Design review of a minibinder against a tyrosine recombinase

The target was a tyrosine recombinase from Gammaproteobacteria, or possibly one domain of it, from an enzyme family that cuts and rejoins DNA. Its site comprised two helical stretches and nearby loops, with hydrophobic side chains set among polar and basic ones.

Target sequence: MTDLHTDVERYLRYLSVERQLSPITLLNYQRQLEAIINFASENGLQSWQQCDVTMVRNFAVRSRRKGLGAASLALRLSALRSFFDWLVSQNELKANPAKGVSVPKAPRHLPKKHRTSMI

Starting binder, 63 residues: MTIEEQLDALLDEFEAHLEKILAEMLDAASGEADEEEVIDNFPEVFEANSSEYAKRLYAIMAQ

This is the structural model for those sequences.
Amino acid sequence: MTDLHTDVERYLRYLSVERQLSPITLLNYQRQLEAIINFASENGLQSWQQCDVTMVRNFAVRSRRKGLGAASLALRLSALRSFFDWLVSQNELKANPAKGVSVPKAPRHLPKKHRTSMI
Amino acid sequence: MTIEEQLDALLDEFEAHLEKILAEMLDAASGEADEEEVIDNFPEVFEANSSEYAKRLYAIMAQ
């Protein structure tokens, strides 16, 4: 049994050593995955094996409600999906719970003529 | 600026760049299946856009 941070550290080492991704790419992945760790910890997860599709969907919905932009969330979901694929390849997760989780629709800017504060 | 502050600013800039590209790709997508493909393929875009930022990272670290 490993904790959430340890698995992410192992993944970043894999990206560095095996995939030889640039250091700036690794730093970005770390930032994105730390956001998901914070959410998972707040919801009582102690291991990634406890993460299911419902929790990933809740992460996406809550992030948008807190004001995270759609592209920012998509970047985090991309990182999370890649991380979970790696855990599956390591036989530490049975299936990727982030696969197929969509980005909730971004709020669209409404034309000013729809503002009715004058009434 | 400290080296740490320069690194943080560079990482913020890289992230903003990636988010702009991703927003454009999502805006062009026509439905959930296309958006799923955008997210699935984005790691390649990630690395393809890293070289200029990696050069700047090395320059900061060489100070």

All structures here were computed, and every effect on binding is a prediction rather than a measurement.

The starting binder laid two helices across the site. Its L10, F14, Y53 and L57 gathered around target I24, while its L18, L22, F42 and F46 met target L75. Binder D12 and E15 formed salt bridges with target R31, as did binder E36 and D40 with target R81. Each round edited the running best binder, initially this one, and was compared with it.

In round 1, D40→W + Y58→F scored below the start and was dropped. On the second helix, tryptophan replaced the salt bridge to target R81 with packing against R81 and D85, while phenylalanine kept the contact with target P23. The altered chemistry at position 40 seemed the likelier cause, though neither edit was isolated.

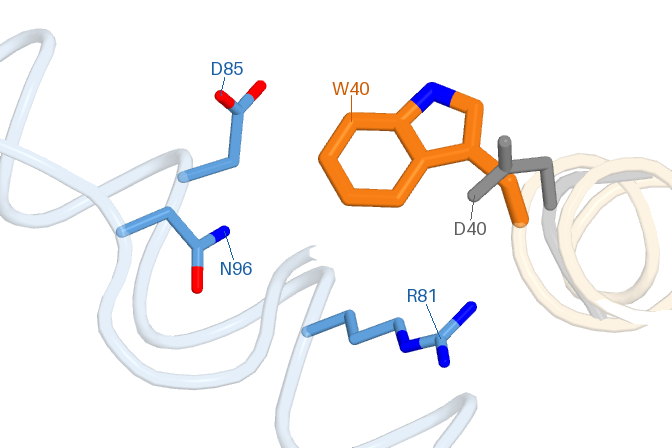
D40→W beside target R81, D85 and N96, with the old side chain gray, the new one orange and target residues blue. The close-ups each come from a single predicted structure, whose polar contacts are dashed; the text follows the consensus of the predictions, so the two can differ.

Round 2, Y58→A, left computed binding about the same and was not kept. Alanine gave up the ring's contact with target P23, suggesting that this contact contributed little.

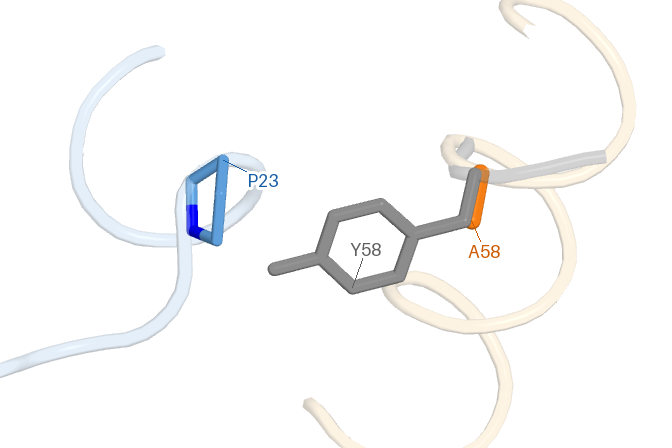
Y58→A with target P23.

With E36→H + A54→N in round 3, computed binding went up, giving a new running best. Histidine traded the salt bridge to target R81 for hydrogen bonds to R81 and S102, and lay along the target loop from G100 to S102. Farther down the second helix, where alanine had only grazed the target, asparagine hydrogen-bonded to target S22 and the backbone of I24. Either set of polar contacts could explain the gain.

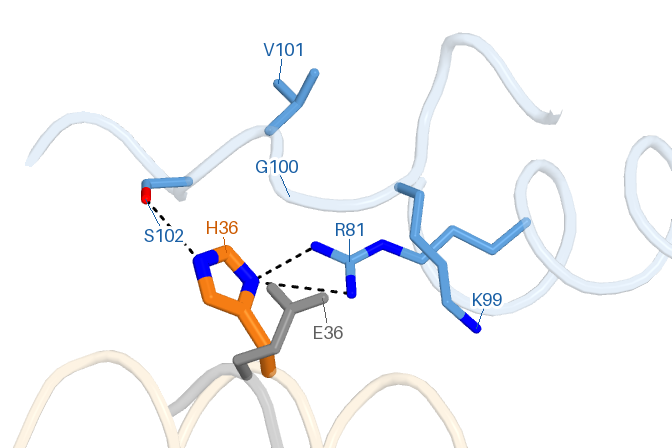
E36→H with target R81 and the loop from K99 to S102.

Round 4, D8→W + H36→W, scored far below the running best. Position 8, on the first helix, only brushed target R31 before and after. Tryptophan at 36 still touched target G100 and V101 but lost the hydrogen bonds to R81 and S102, so histidine's smaller, more polar ring probably suited this loop better.

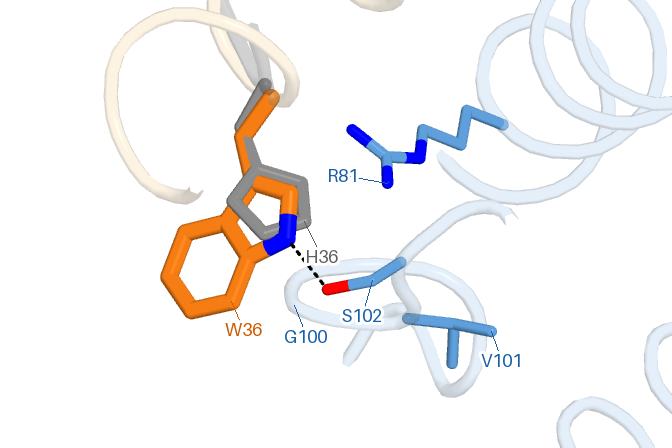
H36→W with target R81, G100, V101 and S102.

E47→D, in round 5, scored level with the running best, and glutamate stayed. The shorter acid preserved the contact with target L21 and the hydrogen bonds to S22 and T25, so either length apparently served.

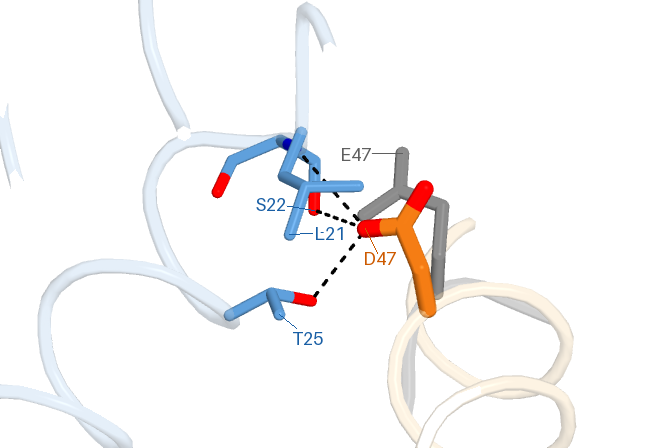
E47→D with target L21, S22 and T25.

In round 6, D12→K + E19→T made little difference to computed binding and was set aside. Lysine lost the salt bridge to target R31, but binder D8, a helical turn away, formed one and may have compensated. Threonine gave up a hydrogen bond to target S72 while resting against A71, S72 and L75.

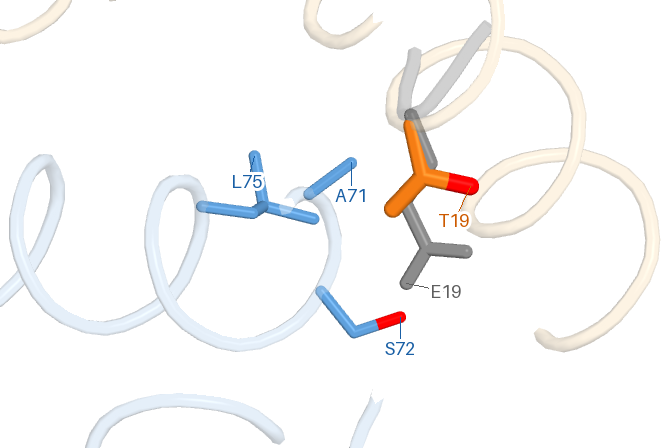
E19→T with target A71, S72 and L75.

Round 7 tried F14→L + D40→W, and computed binding went down sharply. Leucine still met target I24 and N28, though with a smaller side chain. Tryptophan removed the salt bridges that D40 by then made with target R81 and K99, and binder H36 lost its hydrogen bond to R81 and part of its loop packing. Bulk at 40 may have disturbed the histidine, but the edit at 14 could also have mattered.

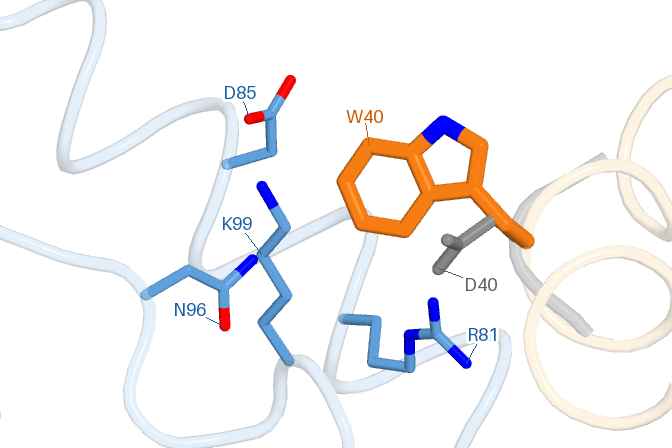
D40→W with target R81, D85, N96 and K99.

L18→F + F46→R scored below the running best in round 8. Both original residues had touched target L75, and neither replacement did. Phenylalanine at 18 found no stable partner, while arginine exchanged the packing at 46 for a hydrogen bond to target Y29. Poorer cover of L75 was a plausible cause, with each edit's share unknown.

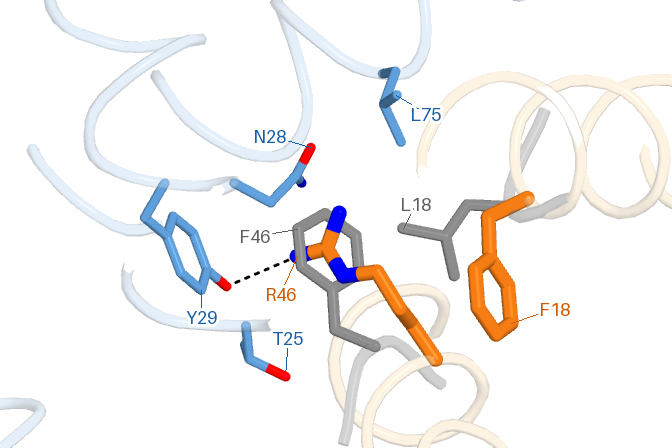
L18→F + F46→R with target T25, N28, Y29 and L75.

In round 9, F42→L alone sent computed binding down. Leucine still reached target L75 and added S78, but binder H36 lost its hydrogen bond to target S102, binder E15 its bond to target Q32, and binder I39 its contact with target A74. The aromatic ring may have helped seat the surrounding interface.

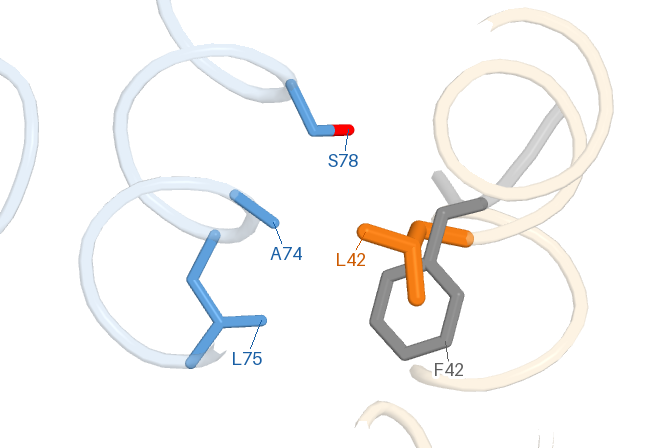
F42→L with target A74, L75 and S78.

Round 10, L10→Y + D40→Q, scored far below the running best. Tyrosine remained against target I24, and neutral glutamine reduced the salt bridges with target R81 and K99 to a hydrogen bond with R81. Crowding near I24 and the change at 40 were both possible causes, and the pair could not distinguish them.

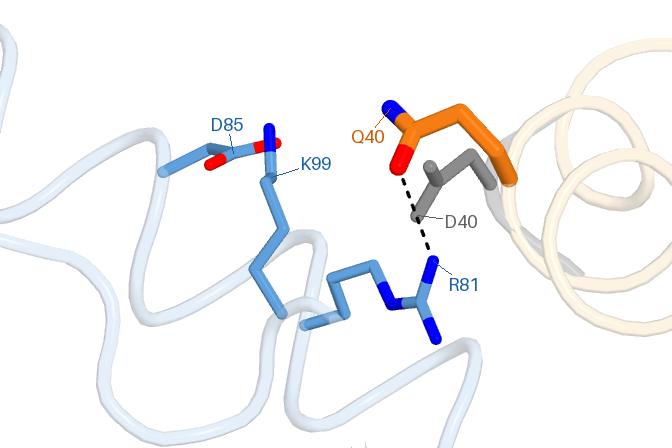
D40→Q with target R81, D85 and K99.

E19→V + L57→Y scored above the running best in round 11 and was carried forward. Valine lost the hydrogen bond to target S72 but offered a compact nonpolar surface to A71 and S72. Near the end of the second helix, tyrosine kept the contact with target P23 and extended to L27. Better hydrophobic packing at either position may have been responsible.

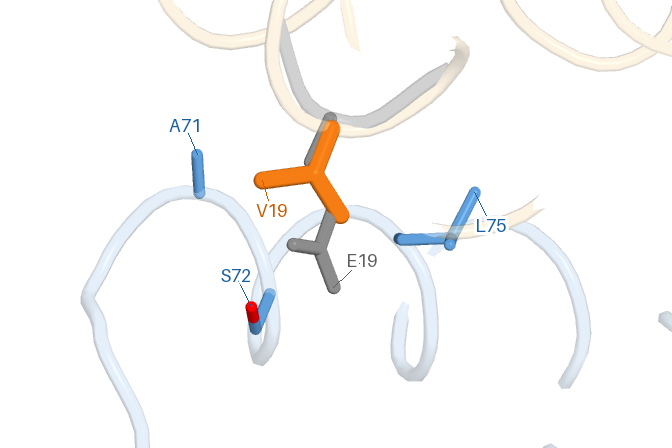
E19→V with target A71, S72 and L75.

Round 12, E47→S + N54→H, scored about even and was not adopted. The hydrogen bonds from these positions to target S22, T25 and the I24 backbone disappeared, as did the one from binder S50 to target S22. Histidine simply leaned on S22. The contacts did not explain why so much could be lost at so little cost.

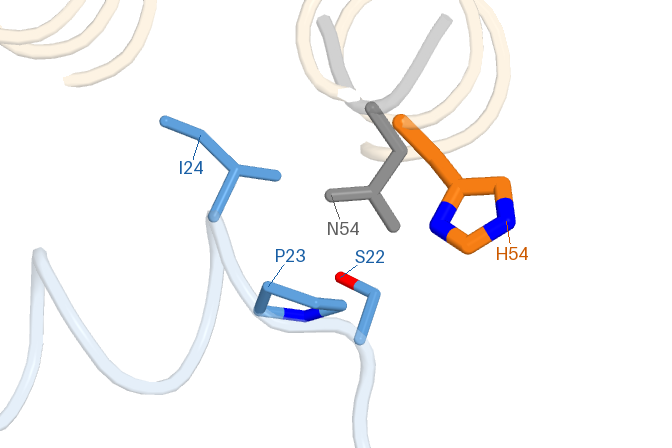
N54→H with target S22, P23 and I24.

With F46→K in round 13, computed binding went up, and this became the running best. In the middle of the second helix, phenylalanine had touched target N28, Y29 and L75. Lysine left L75, lay along target T25, N28 and Y29, and hydrogen-bonded to N28. The gain belonged to this edit alone, perhaps because a slimmer chain fitted this partly polar patch better than the ring.

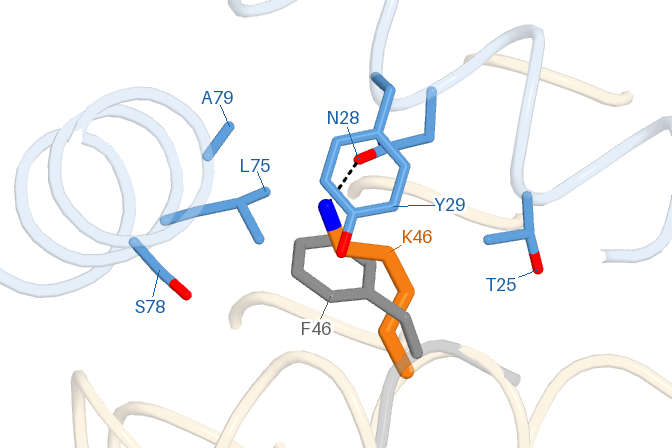
F46→K with target T25, N28, Y29, L75, S78 and A79.

In round 14, L22→M + E32→D left computed binding essentially unchanged, and neither edit was kept. Methionine added target A71 to leucine's contacts with A74 and L75. The shorter acid lost the hydrogen bond to target S102, while binder E35 gained a salt bridge with target K105. These changes may have been minor or offsetting.

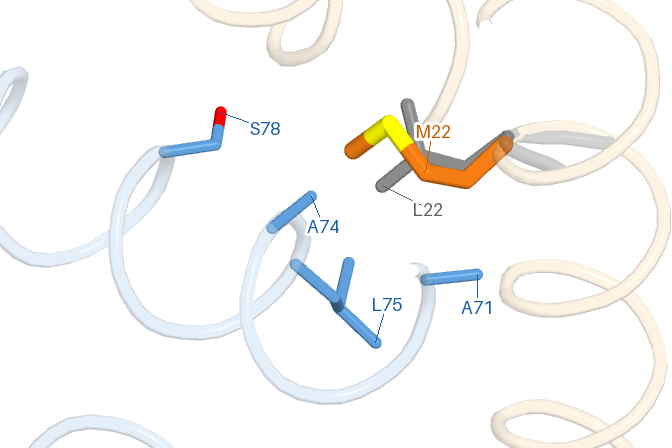
L22→M with target A71, A74, L75 and S78.

Round 15, E32→D + K46→I, scored on a par with the running best, which stood. Aspartate again lost target S102, and isoleucine touched only target T25, while salt bridges appeared from binder D8 to target R31 and from binder E35 to target K105. Lysine's hydrogen bond to target N28 therefore looked dispensable, and its earlier gain may have owed more to shape.

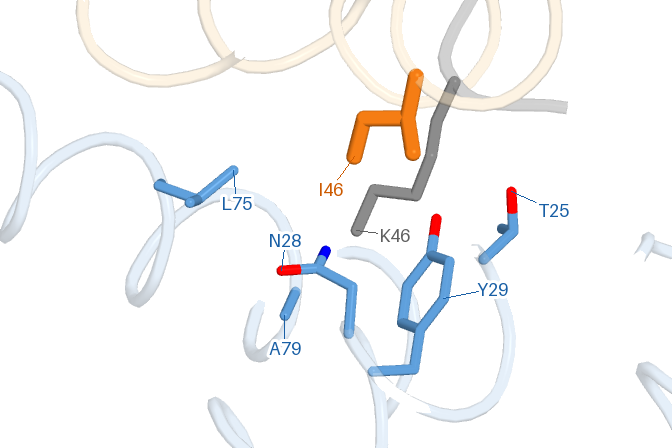
K46→I with target T25, N28, Y29, L75 and A79.

L11→G + Y58→H had no clear effect on computed binding in round 16 and was left behind. Glycine surrendered most of leucine's contact with target L27, N28 and R31, while histidine stayed against target P23. Glycine also tends to destabilize helices, so the tolerance was not well explained, although binder L18 did pick up target N28.

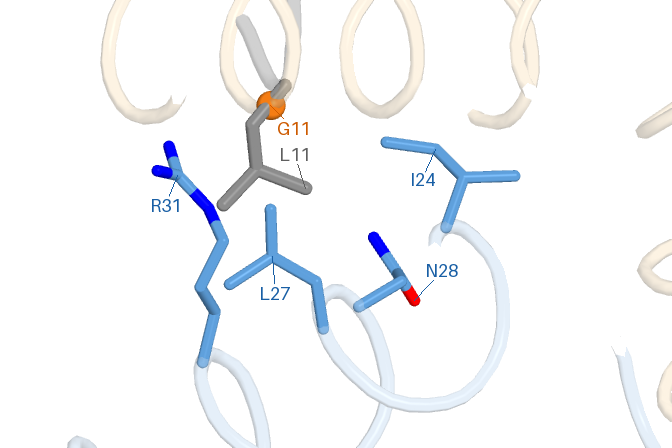
L11→G with target I24, L27, N28 and R31.

In round 17, E15→Q scored about the same, so glutamate remained. The amide replaced a salt bridge to target R31 with hydrogen bonds to R31 and Q32 and a contact with L75. A neutral polar group seemed sufficient at this first-helix position.

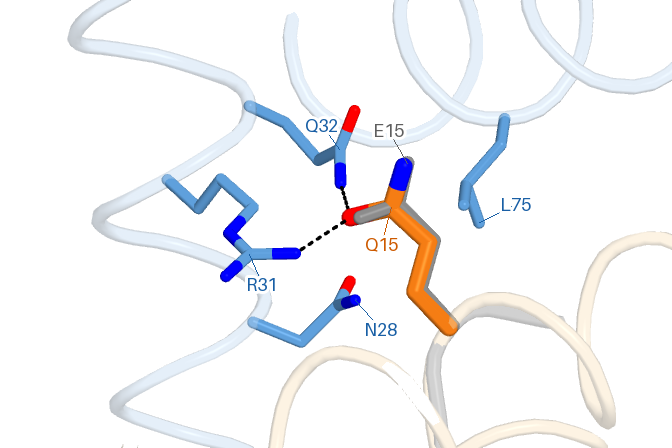
E15→Q with target N28, R31, Q32 and L75.

Round 18, L11→V + D40→G, held computed binding roughly steady and was not carried forward. Valine retained target L27 and R31 but lost N28. Glycine gave up the salt bridges to target R81 and K99, which argued against lost charge alone as the reason for the declines in rounds 1, 7 and 10. Larger side chains at 40, or the accompanying edits, were likelier causes.

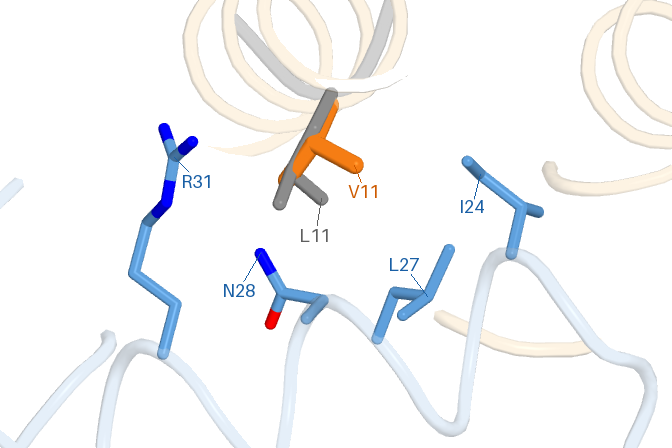
L11→V with target I24, L27, N28 and R31.

The best design overall came from round 13. It carried E19→V + E36→H + F46→K + A54→N + L57→Y, scored far above the start and had a confidently predicted interface.

Final binder sequence: MTIEEQLDALLDEFEAHLVKILAEMLDAASGEADEHEVIDNFPEVKEANSSEYNKRYYAIMAQ

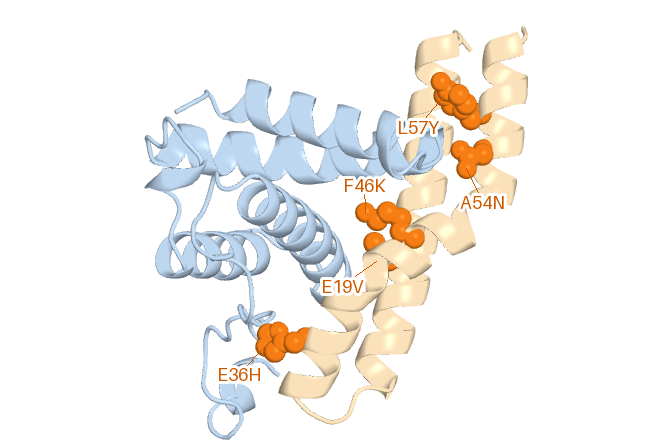
The whole final complex, with the target pale blue, the binder pale orange and side chains that differ from the start as orange spheres.

The predictions favored a binder that covered the target's two hydrophobic patches, with binder L10, F14 and Y53 around target I24, and binder L18, L22 and F42 around target L75, next to binder I39. The evidence was most direct at 42, where phenylalanine scored above leucine. At 46, lysine scored above phenylalanine, and isoleucine did about as well in a paired edit. Around this core, the predictions preferred histidine at 36, facing target R81 and the loop, together with asparagine at 54 near target S22. They also preferred compact valine at 19 together with tyrosine at 57, which reached target P23 and L27. Both of these gains were seen only as pairs.

Binder positions 11, 12, 15, 32, 47 and 58 tolerated substitutions, and several salt bridges and hydrogen bonds could go with little change in computed binding. The changes to avoid were leucine at 42 and, less certainly because they came paired, tryptophan at 36, tryptophan or glutamine at 40, aromatic rings at 10 or 18, leucine at 14 and arginine at 46.